The binder covers a largely helical surface of an EthD family reductase from Actinomycetes, where charged side chains are interspersed with nonpolar ones. It is an antibody Fv, and residues are numbered sequentially along each chain, not by an antibody scheme. All structures and binding changes described here come from computation, and none has been measured in the lab.

Target sequence: MAASARLIVMWSTPRDQAEFDRHYQEVHIPLARKVPGLRRYTLSKNILQVHGGEPLYLVAELDFDDTSALRKAFDMPEGKALTADTDVLAKNAEVRITVYELDDMLNDSGRA

Starting antibody: VH: QVQLVQSGAEVKKPGSSVKVSCKASGYSISFYDTHWVRQAPGQGLEWIGYIFLLYDKIEYNQKFKDKATITADESTNTAYMELSSLRSEDTAVYYCARAAIYFAYWGQGTLVTVSS VL: DIQMTQSPSTLSASVGDRVTITCSASSSISYLHWYQQKPGKAPKLLIYTASNLESGVPARFSGSGSGTEFTLTISSLQPDDFATYYCHQSDSVPWTFGQGTKVEVK

Predicted structure:
């Protein structure tokens, strides 16, 4: 099954970039990799701000089969541990977190 | 900033009930677990249960499943715990705490005293 | 249920001492945390997930261990550190605490 739910995490510039990056690599990523039901996990590289809006420092995307799988994952210890670590990072940088369903506009087979 | 403010101390008679409130500020209670922990006089910490609205989950320590009822009101950003059929051994300080996996933020505690 | 056993129950120490408190779990766990509590106050998080220092907690506090055996260390005890300490597991419901370790002045 193609993933149909996404959690997106948008980080503004950290107050202490070196510590943010160290913690993300050494602590946050290992915790995220343990989240059950995770189909795809990506971090942005070389962000180019093409148009308006607040500058973004790092964007993380976590994909799940559907919203039920996503919700279940964050009720499990591994998901809760990632949520707790997001709070640790949030002391260093502003964050926006959004969950949404995916609608594949190049492939209608799942909708038929 | 993140803050949890609990309702004030209560003195209750055996057989009655009490409802303790826990008002959160600085975050939405919908996206974090709200837990309840008690501490009887001179005793350690004992976990009661939690509510996690994101997954529509309420879970209880089996010891308290017939004693405590945990609820939340998203519109007022407030969690509640009701204790029923109070007995003298229910005398304790009751804490609410925000978690995902550990308790970084605690309410100030609510002393519930059960005596005749 | 996962049982958490702290040792010692009470510890007498002087300012400047190295203090070690242990916590044993009845089965292997990944999510072990340490709290400090002073009389009349809510517990305060010190260490999360065995070894991570909470923001604002002095560097003299450290945590270690894995599996079933965990340790909280205060490298040089200060007057503010006389308190009761609890370990806490959050691997499985019911979440459980150790019985507590009271650190008191010698």
């Amino acid at each position: 099954m193609a993933a149909s739910a996404r959690l997106i995490v948008m980080w503004s510039t950290p107050r202490d970039q070196a510590e943010f990056d160290r913690h993300y690599q050494e602590v946050h990523i290992p915790l995220a990799r343990k989240v059950p039901g995770l189909r795809r996990y990506t971090l942005s590289k070389n962000i180019l701000q093409v148009h308006g809006g607040e500058p973004l420092y790092l964007v993380a995307e976590l994909d799940f089969d559907d919203t039920s799988a996503l919700r279940k994952a964050f009720d499990m210890p591994e998901g809760k541990a990632l949520t707790a670590d997001t709070d640790v990072l949030a002391k260093n940088a502003e964050v926006r977190i959004t969950v949404y369903e995916l609608d594949d506009m190049l492939n209608d087979s799942g909708r038929a | 900033q993140v803050q949890l403010v609990q309702s004030g101390a209560e003195v209750k008679k055996p057989g009655s009930s009490v409802k303790v409130s826990c008002k959160a500020s600085g975050y939405s209670i919908s996206f974090y677990d709200t837990h309840w922990v008690r501490q009887a006089p001179g005793q350690g910490l004992e976990w009661i249960g939690y509510i996690f609205l994101l997954y529509d989950k309420i879970e209880y320590n089996q010891k308290f499943k017939d004693k405590a009822t945990i609820t939340a009101d998203e519109s007022t950003n407030t969690a509640y715990m009701e204790l029923s059929s109070l007995r003298s051994e229910d005398t304790a300080v009751y804490y609410c705490a925000r978690a995902a996996i550990y308790f970084a933020y605690w309410g100030q505690g609510t002393l519930v005293t059960v005596s005749s | 249920d996962i049982q958490m056993t702290q040792s010692p129950s009470t510890l007498s120490a002087s300012v400047g001492d190295r203090v070690t408190i242990t916590c044993s779990a009845s089965s292997s766990i990944s999510y072990l945390h340490w709290y400090q509590q002073k009389p009349g106050k809510a517990p305060k998080l010190l260490i999360y997930t065995a070894s991570n220092l909470e923001s604002g907690v002095p560097a003299r506090f450290s945590g270690s261990g894995s599996g079933t055996e965990f340790t909280l260390t205060i490298s040089s005890l200060q007057p503010d550190d006389f308190a009761t300490y609890y370990c806490h597991q959050s691997d499985s419901v019911p979440w459980t605490f150790g019985q507590g370790t009271k650190v008191e002045v010698k």

At the outset, heavy-chain CDR-H2 lies against target R71, K72, F74 and D75, while CDR-H3 covers target P77, K80, A81, T83 and A84. Heavy-chain D33, K57 and R98 form salt bridges with target K80, D75 and D87, respectively. The light chain reaches target P77, A81, V88 and K91. Each step mutates the current lead, initially this antibody, and is compared with it.

What happens when heavy-chain Y55I is combined with light-chain Y31R? Predicted binding is far weaker, and the pair is dropped. Heavy-chain Y55 in CDR-H2 normally rests against target R71, K72 and D75, and light-chain Y31 in CDR-L1 against target P77 and A81. The variant cannot be placed reliably, so its contacts are unknown. Isoleucine offers no polar group to a charged patch, and arginine brings charge to a nonpolar one, but either or both could be responsible.

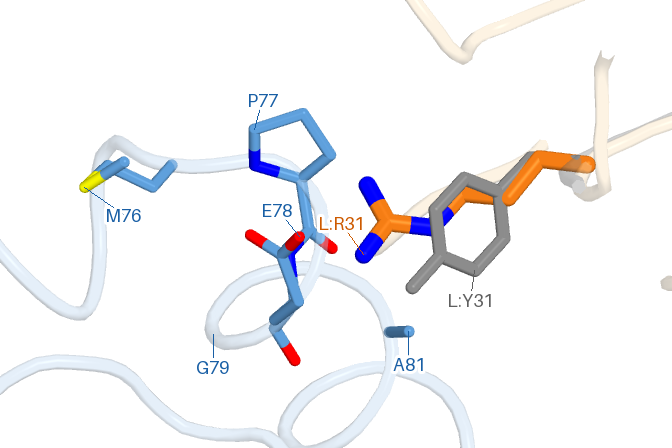
Light-chain Y31R laid onto the earlier pose near target P77, E78 and A81, with the old side chain gray, the new one orange and the target blue. Dashes in these pictures mark polar contacts in a single prediction; a bond that most other predictions lack is treated as absent in the text.

How does heavy-chain Y55R fare alongside light-chain S92G? This variant is expected to be a much weaker binder, so the current lead stands. No trustworthy pose emerges. Arginine might be repelled by target R71 and K72, despite the nearby D75. Light-chain S92 has no consistent target contact, though glycine could loosen its loop, CDR-L3. The two effects cannot be separated.

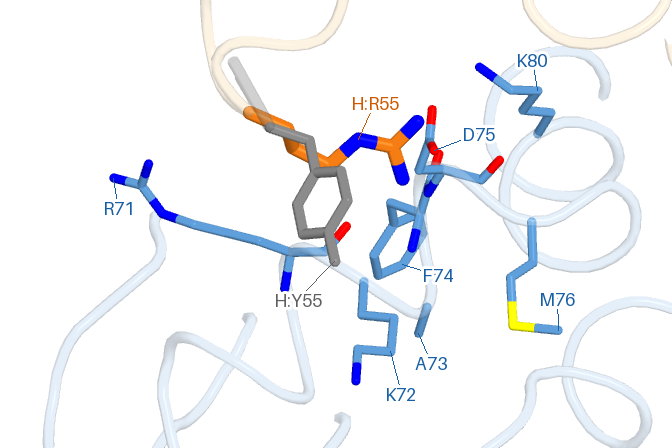
Heavy-chain Y55R laid onto the earlier pose beside target R71, K72 and D75.

What does heavy-chain Y55N do on its own? It is predicted to be neutral and is not kept. Asparagine gives up the tyrosine's contact with target K72, stays against R71 and D75, and adds hydrogen bonds to D75 and the R71 backbone. Elsewhere, heavy-chain F31 reaches target V99, while heavy-chain Y32 and Y50 lose their hydrogen bonds to target D87 and D75. Gains and losses plausibly cancel, and the aromatic ring appears dispensable.

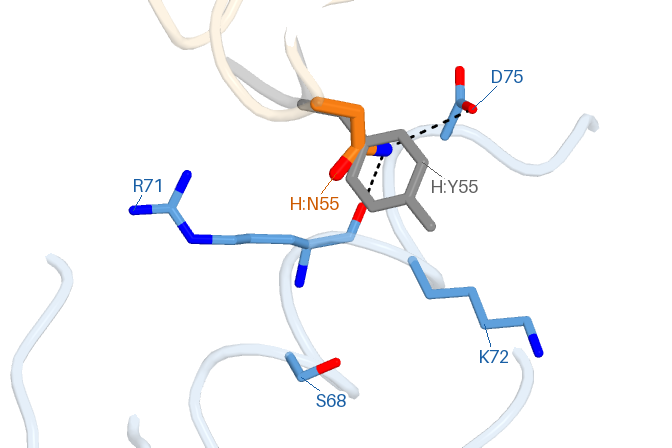
Heavy-chain Y55N with target R71, K72 and D75.

What is the effect of heavy-chain A100W? It is expected to reduce affinity sharply, and alanine stays. This CDR-H3 residue nestles against target K80, T83 and A84. With tryptophan, the prediction settles on no convincing complex. A likely reason is that a site suited to a methyl group cannot take a large ring without disturbing the surrounding fit.

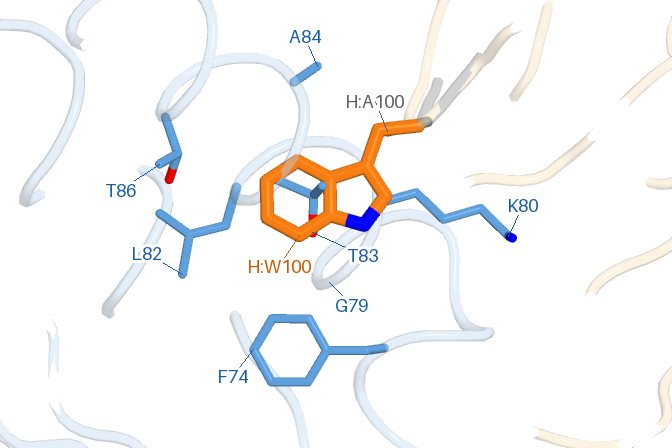
Heavy-chain A100W laid onto the earlier pose among target K80, T83 and A84.

Does light-chain D91N change anything? Predicted binding is about the same, and the current lead is unchanged. Both aspartate and asparagine at this CDR-L3 position only graze target P77. The mutation removes a charge while preserving shape, which suggests that this charge matters little at the edge of the interface.

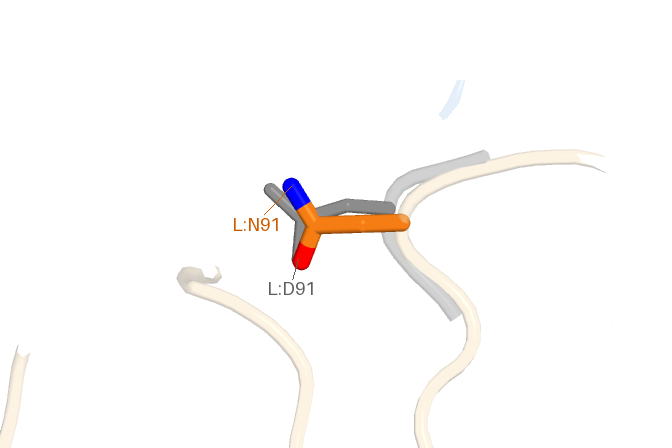
Light-chain D91N, with no target residue close enough to be drawn.

What follows from heavy-chain L54D? The mutation is predicted to be strongly deleterious and is discarded. L54, in CDR-H2, makes a backbone hydrogen bond to target R71, whereas the aspartate variant has no dependable pose. An acid near arginine might look attractive, but the result suggests that this site prefers a nonpolar side chain, perhaps because a carboxylate is costly to shield from water.

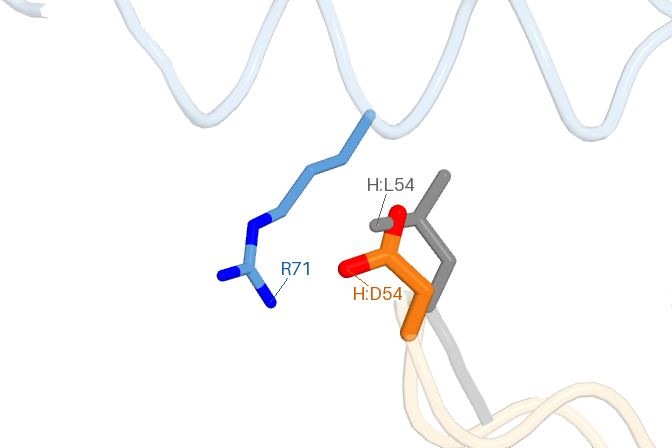
Heavy-chain L54D laid onto the earlier pose next to target R71.

What happens with light-chain Y31G? It is expected to help, and the variant becomes the current lead. The tyrosine's contacts with target P77 and A81 disappear, and glycine makes no steady ones of its own. Heavy-chain I101 also leaves those two residues, and heavy-chain Y50 loses its hydrogen bond to target D75. In exchange, heavy-chain F31 meets target L7 and F74, and heavy-chain F52 meets target K80. Removing the ring may let the antibody settle differently, so the benefit seems indirect.

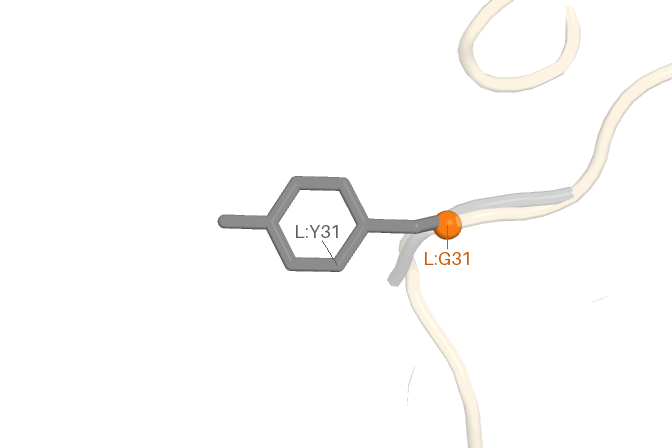
Light-chain Y31G, with the old binder laid onto the new pose and no target residue close enough to be drawn.

How does heavy-chain L54F compare with the current lead? It is expected to enhance affinity and is carried forward with light-chain G31. In the preceding design, leucine lies against target R71 and F74. Phenylalanine keeps both contacts and the backbone hydrogen bond to R71, and extends to target L70 and V99. The larger ring probably covers more of a hydrophobic patch, which would also account for the poor predicted result with aspartate.

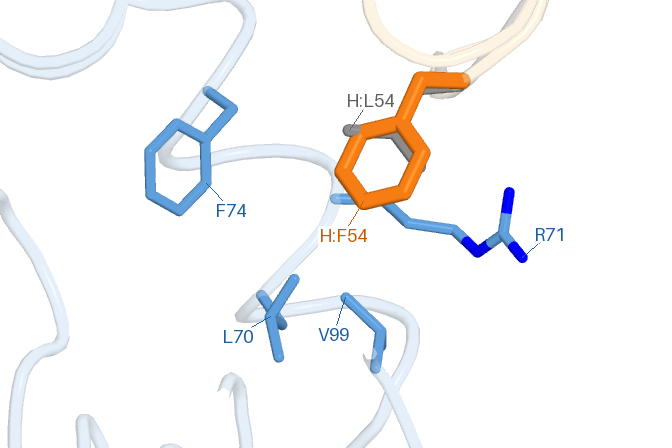
Heavy-chain L54F with target L70, R71, F74 and V99.

What comes of pairing heavy-chain Y55N with light-chain G31Y? The variant is expected to be a stronger binder and takes over as the current lead, retaining heavy-chain F54. Asparagine preserves the contacts with target R71, K72 and D75 and adds a hydrogen bond to D75. The restored light-chain tyrosine again covers target P77 and A81.

Heavy-chain F31 and F52 lose the contacts they gained with light-chain glycine. Heavy-chain Y32 now lies against target D87, and heavy-chain D33 against target K80, though also near the like-charged D75. Neither mutation can take sole credit. Earlier, Y55N was predicted to be neutral and removing the light-chain tyrosine beneficial, so their effects seem to depend on the surrounding sequence.

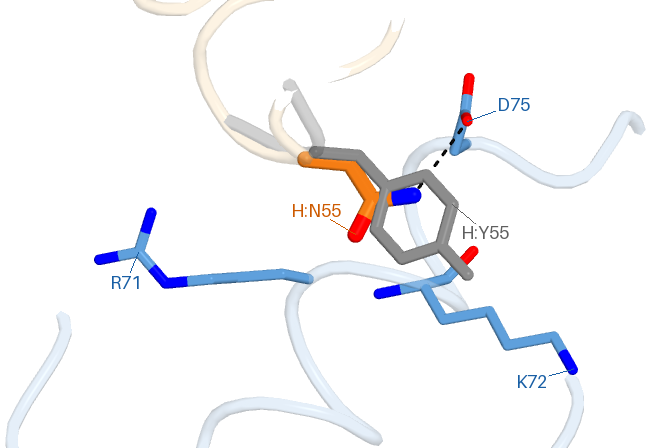
Heavy-chain Y55N beside target R71, K72 and D75.

What does light-chain E54D bring? It is expected to hurt, so glutamate is retained. In the current lead, this CDR-L2 residue only brushes target K91. The shorter aspartate forms a salt bridge with it, while light-chain S55 gains contact with K91 and heavy-chain F54 with target V99. These contacts do not explain the decline, and they show that a new salt bridge need not improve a prediction.

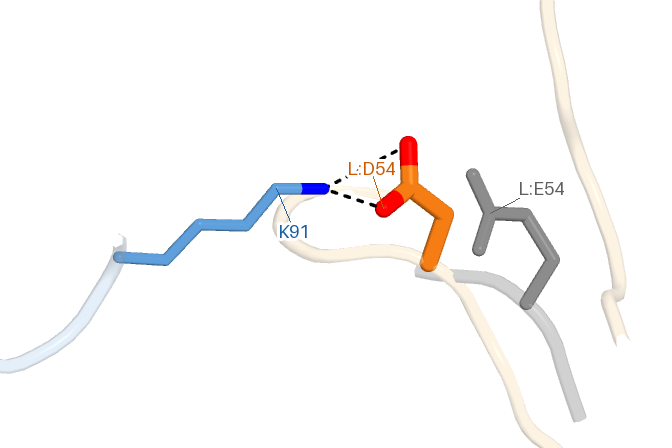
Light-chain E54D with target K91.

How does the antibody respond to heavy-chain F54L/R98Y? Predicted affinity falls steeply, and the current lead keeps both residues. F54 contacts target L70 and R71, and R98 in CDR-H3 forms a salt bridge with target D87. The double mutant's position on the target is unresolved. Leucine served in earlier designs, which casts suspicion on the lost charge pair, but R98Y is not tested alone.

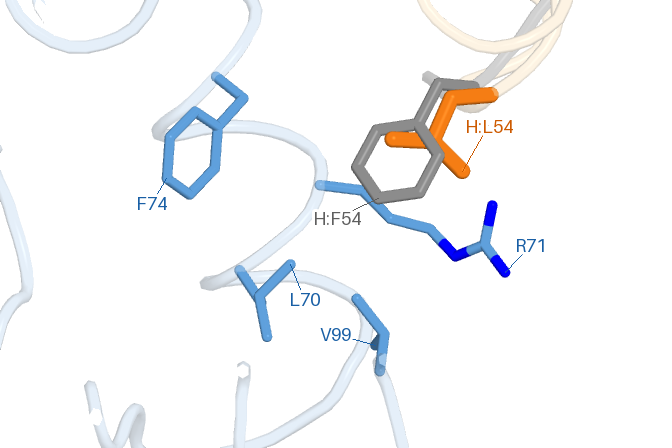
Heavy-chain F54L laid onto the earlier pose near target L70, R71, F74 and V99.

What about light-chain E54A? It is expected to make little difference and is not adopted. The glutamate's faint contact with target K91 gives way to no lasting contact at all. Together with the aspartate result, this suggests that an acid here contributes little to predicted binding.

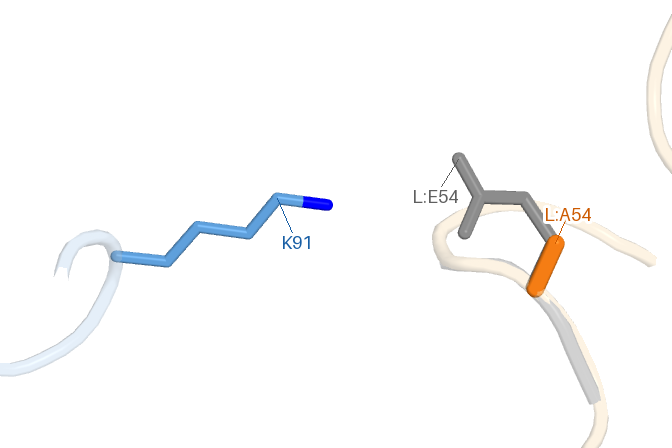
Light-chain E54A near target K91.

What results from heavy-chain D33S/F52Y? The pair is expected to hurt badly and is set aside. D33 in CDR-H1 forms a salt bridge with target K80, whereas serine makes no stable contact. F52 in CDR-H2 sits firmly against target F74 and D75, which tyrosine hardly reaches. Heavy-chain N55 also loses its hold on D75, including the hydrogen bond. Relieving the possible repulsion between heavy-chain D33 and target D75 does not compensate. The missing charge, the added hydroxyl or both may be to blame.

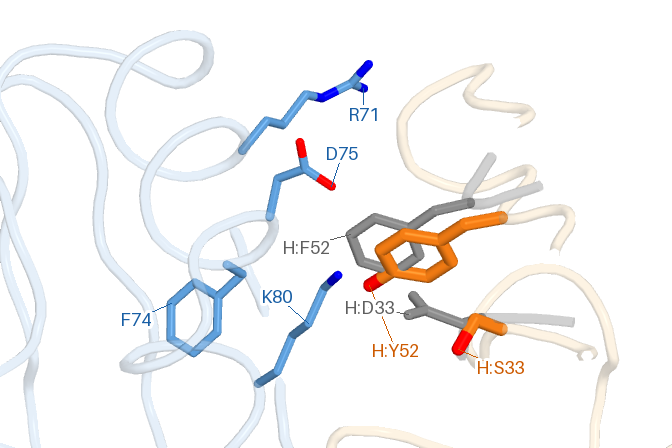
Heavy-chain F52Y and D33S with target R71, F74, D75 and K80.

How does heavy-chain A100Y behave? It is expected to give a far weaker binder, and alanine again stays. Tyrosine touches the same target residues, K80, T83 and A84, but heavy-chain Y32 loses its packing against target T83 and D87, and heavy-chain D33 its packing against K80. As with tryptophan, bulk seems to be the problem, perhaps wedging CDR-H1 away from the helix.

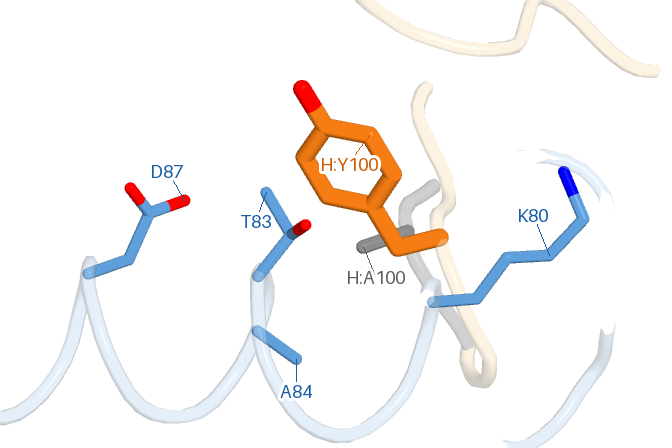
Heavy-chain A100Y among target K80, T83, A84 and D87.

What does light-chain S90M do? Predicted binding is weaker, so serine remains. Both side chains at this CDR-L3 position make only glancing contact with target P77. The longer methionine gains nothing visible, and the contacts leave the loss unexplained.

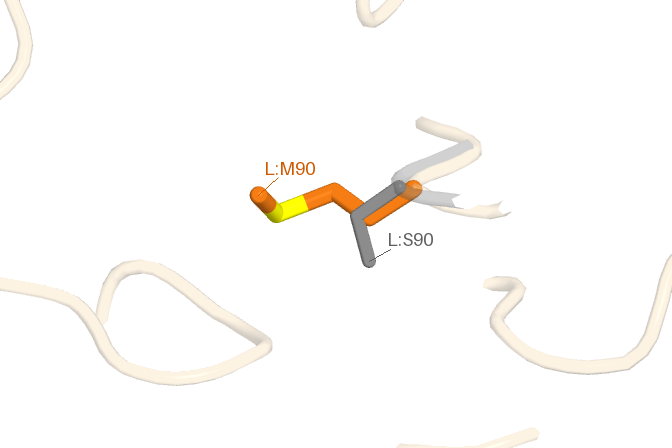
Light-chain S90M, with no target residue near enough to be drawn.

The best design overall carries heavy-chain L54F/Y55N, with light-chain position 31 back at its original tyrosine. Its modelled interface is confident, and it is expected to be a much stronger binder than the starting antibody.

Final antibody: VH: QVQLVQSGAEVKKPGSSVKVSCKASGYSISFYDTHWVRQAPGQGLEWIGYIFLFNDKIEYNQKFKDKATITADESTNTAYMELSSLRSEDTAVYYCARAAIYFAYWGQGTLVTVSS VL: DIQMTQSPSTLSASVGDRVTITCSASSSISYLHWYQQKPGKAPKLLIYTASNLESGVPARFSGSGSGTEFTLTISSLQPDDFATYYCHQSDSVPWTFGQGTKVEVK

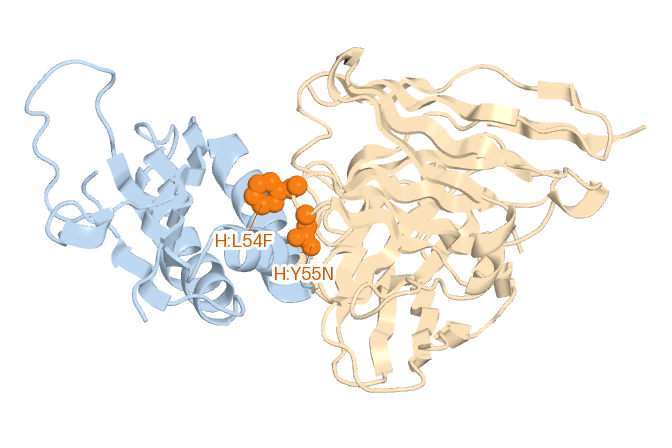
The whole final complex, with the target pale blue, the binder pale orange and the side chains that differ from the start as orange spheres.

For this target, the predictions favor an aromatic side chain at heavy-chain 54, against target L70 and R71, and a small one at heavy-chain 100, against target K80, T83 and A84. Asparagine suits heavy-chain 55 in the final combination, where it hydrogen-bonds to target D75. Light-chain 31 depends on context, with glycine favored in one background and tyrosine present in the best.

The best model also retains heavy-chain D33, K57 and R98 opposite target K80, D75 and D87, and heavy-chain F52 against target F74. Keeping these is prudent, although none is tested in isolation. The predictions argue against an acid at heavy-chain 54 and large rings at heavy-chain 100, and less conclusively against isoleucine or arginine at heavy-chain 55. At the rim, the mutations tried at light-chain 54, 90 and 91 offer no predicted gain, and light-chain E54D and S90M are best avoided.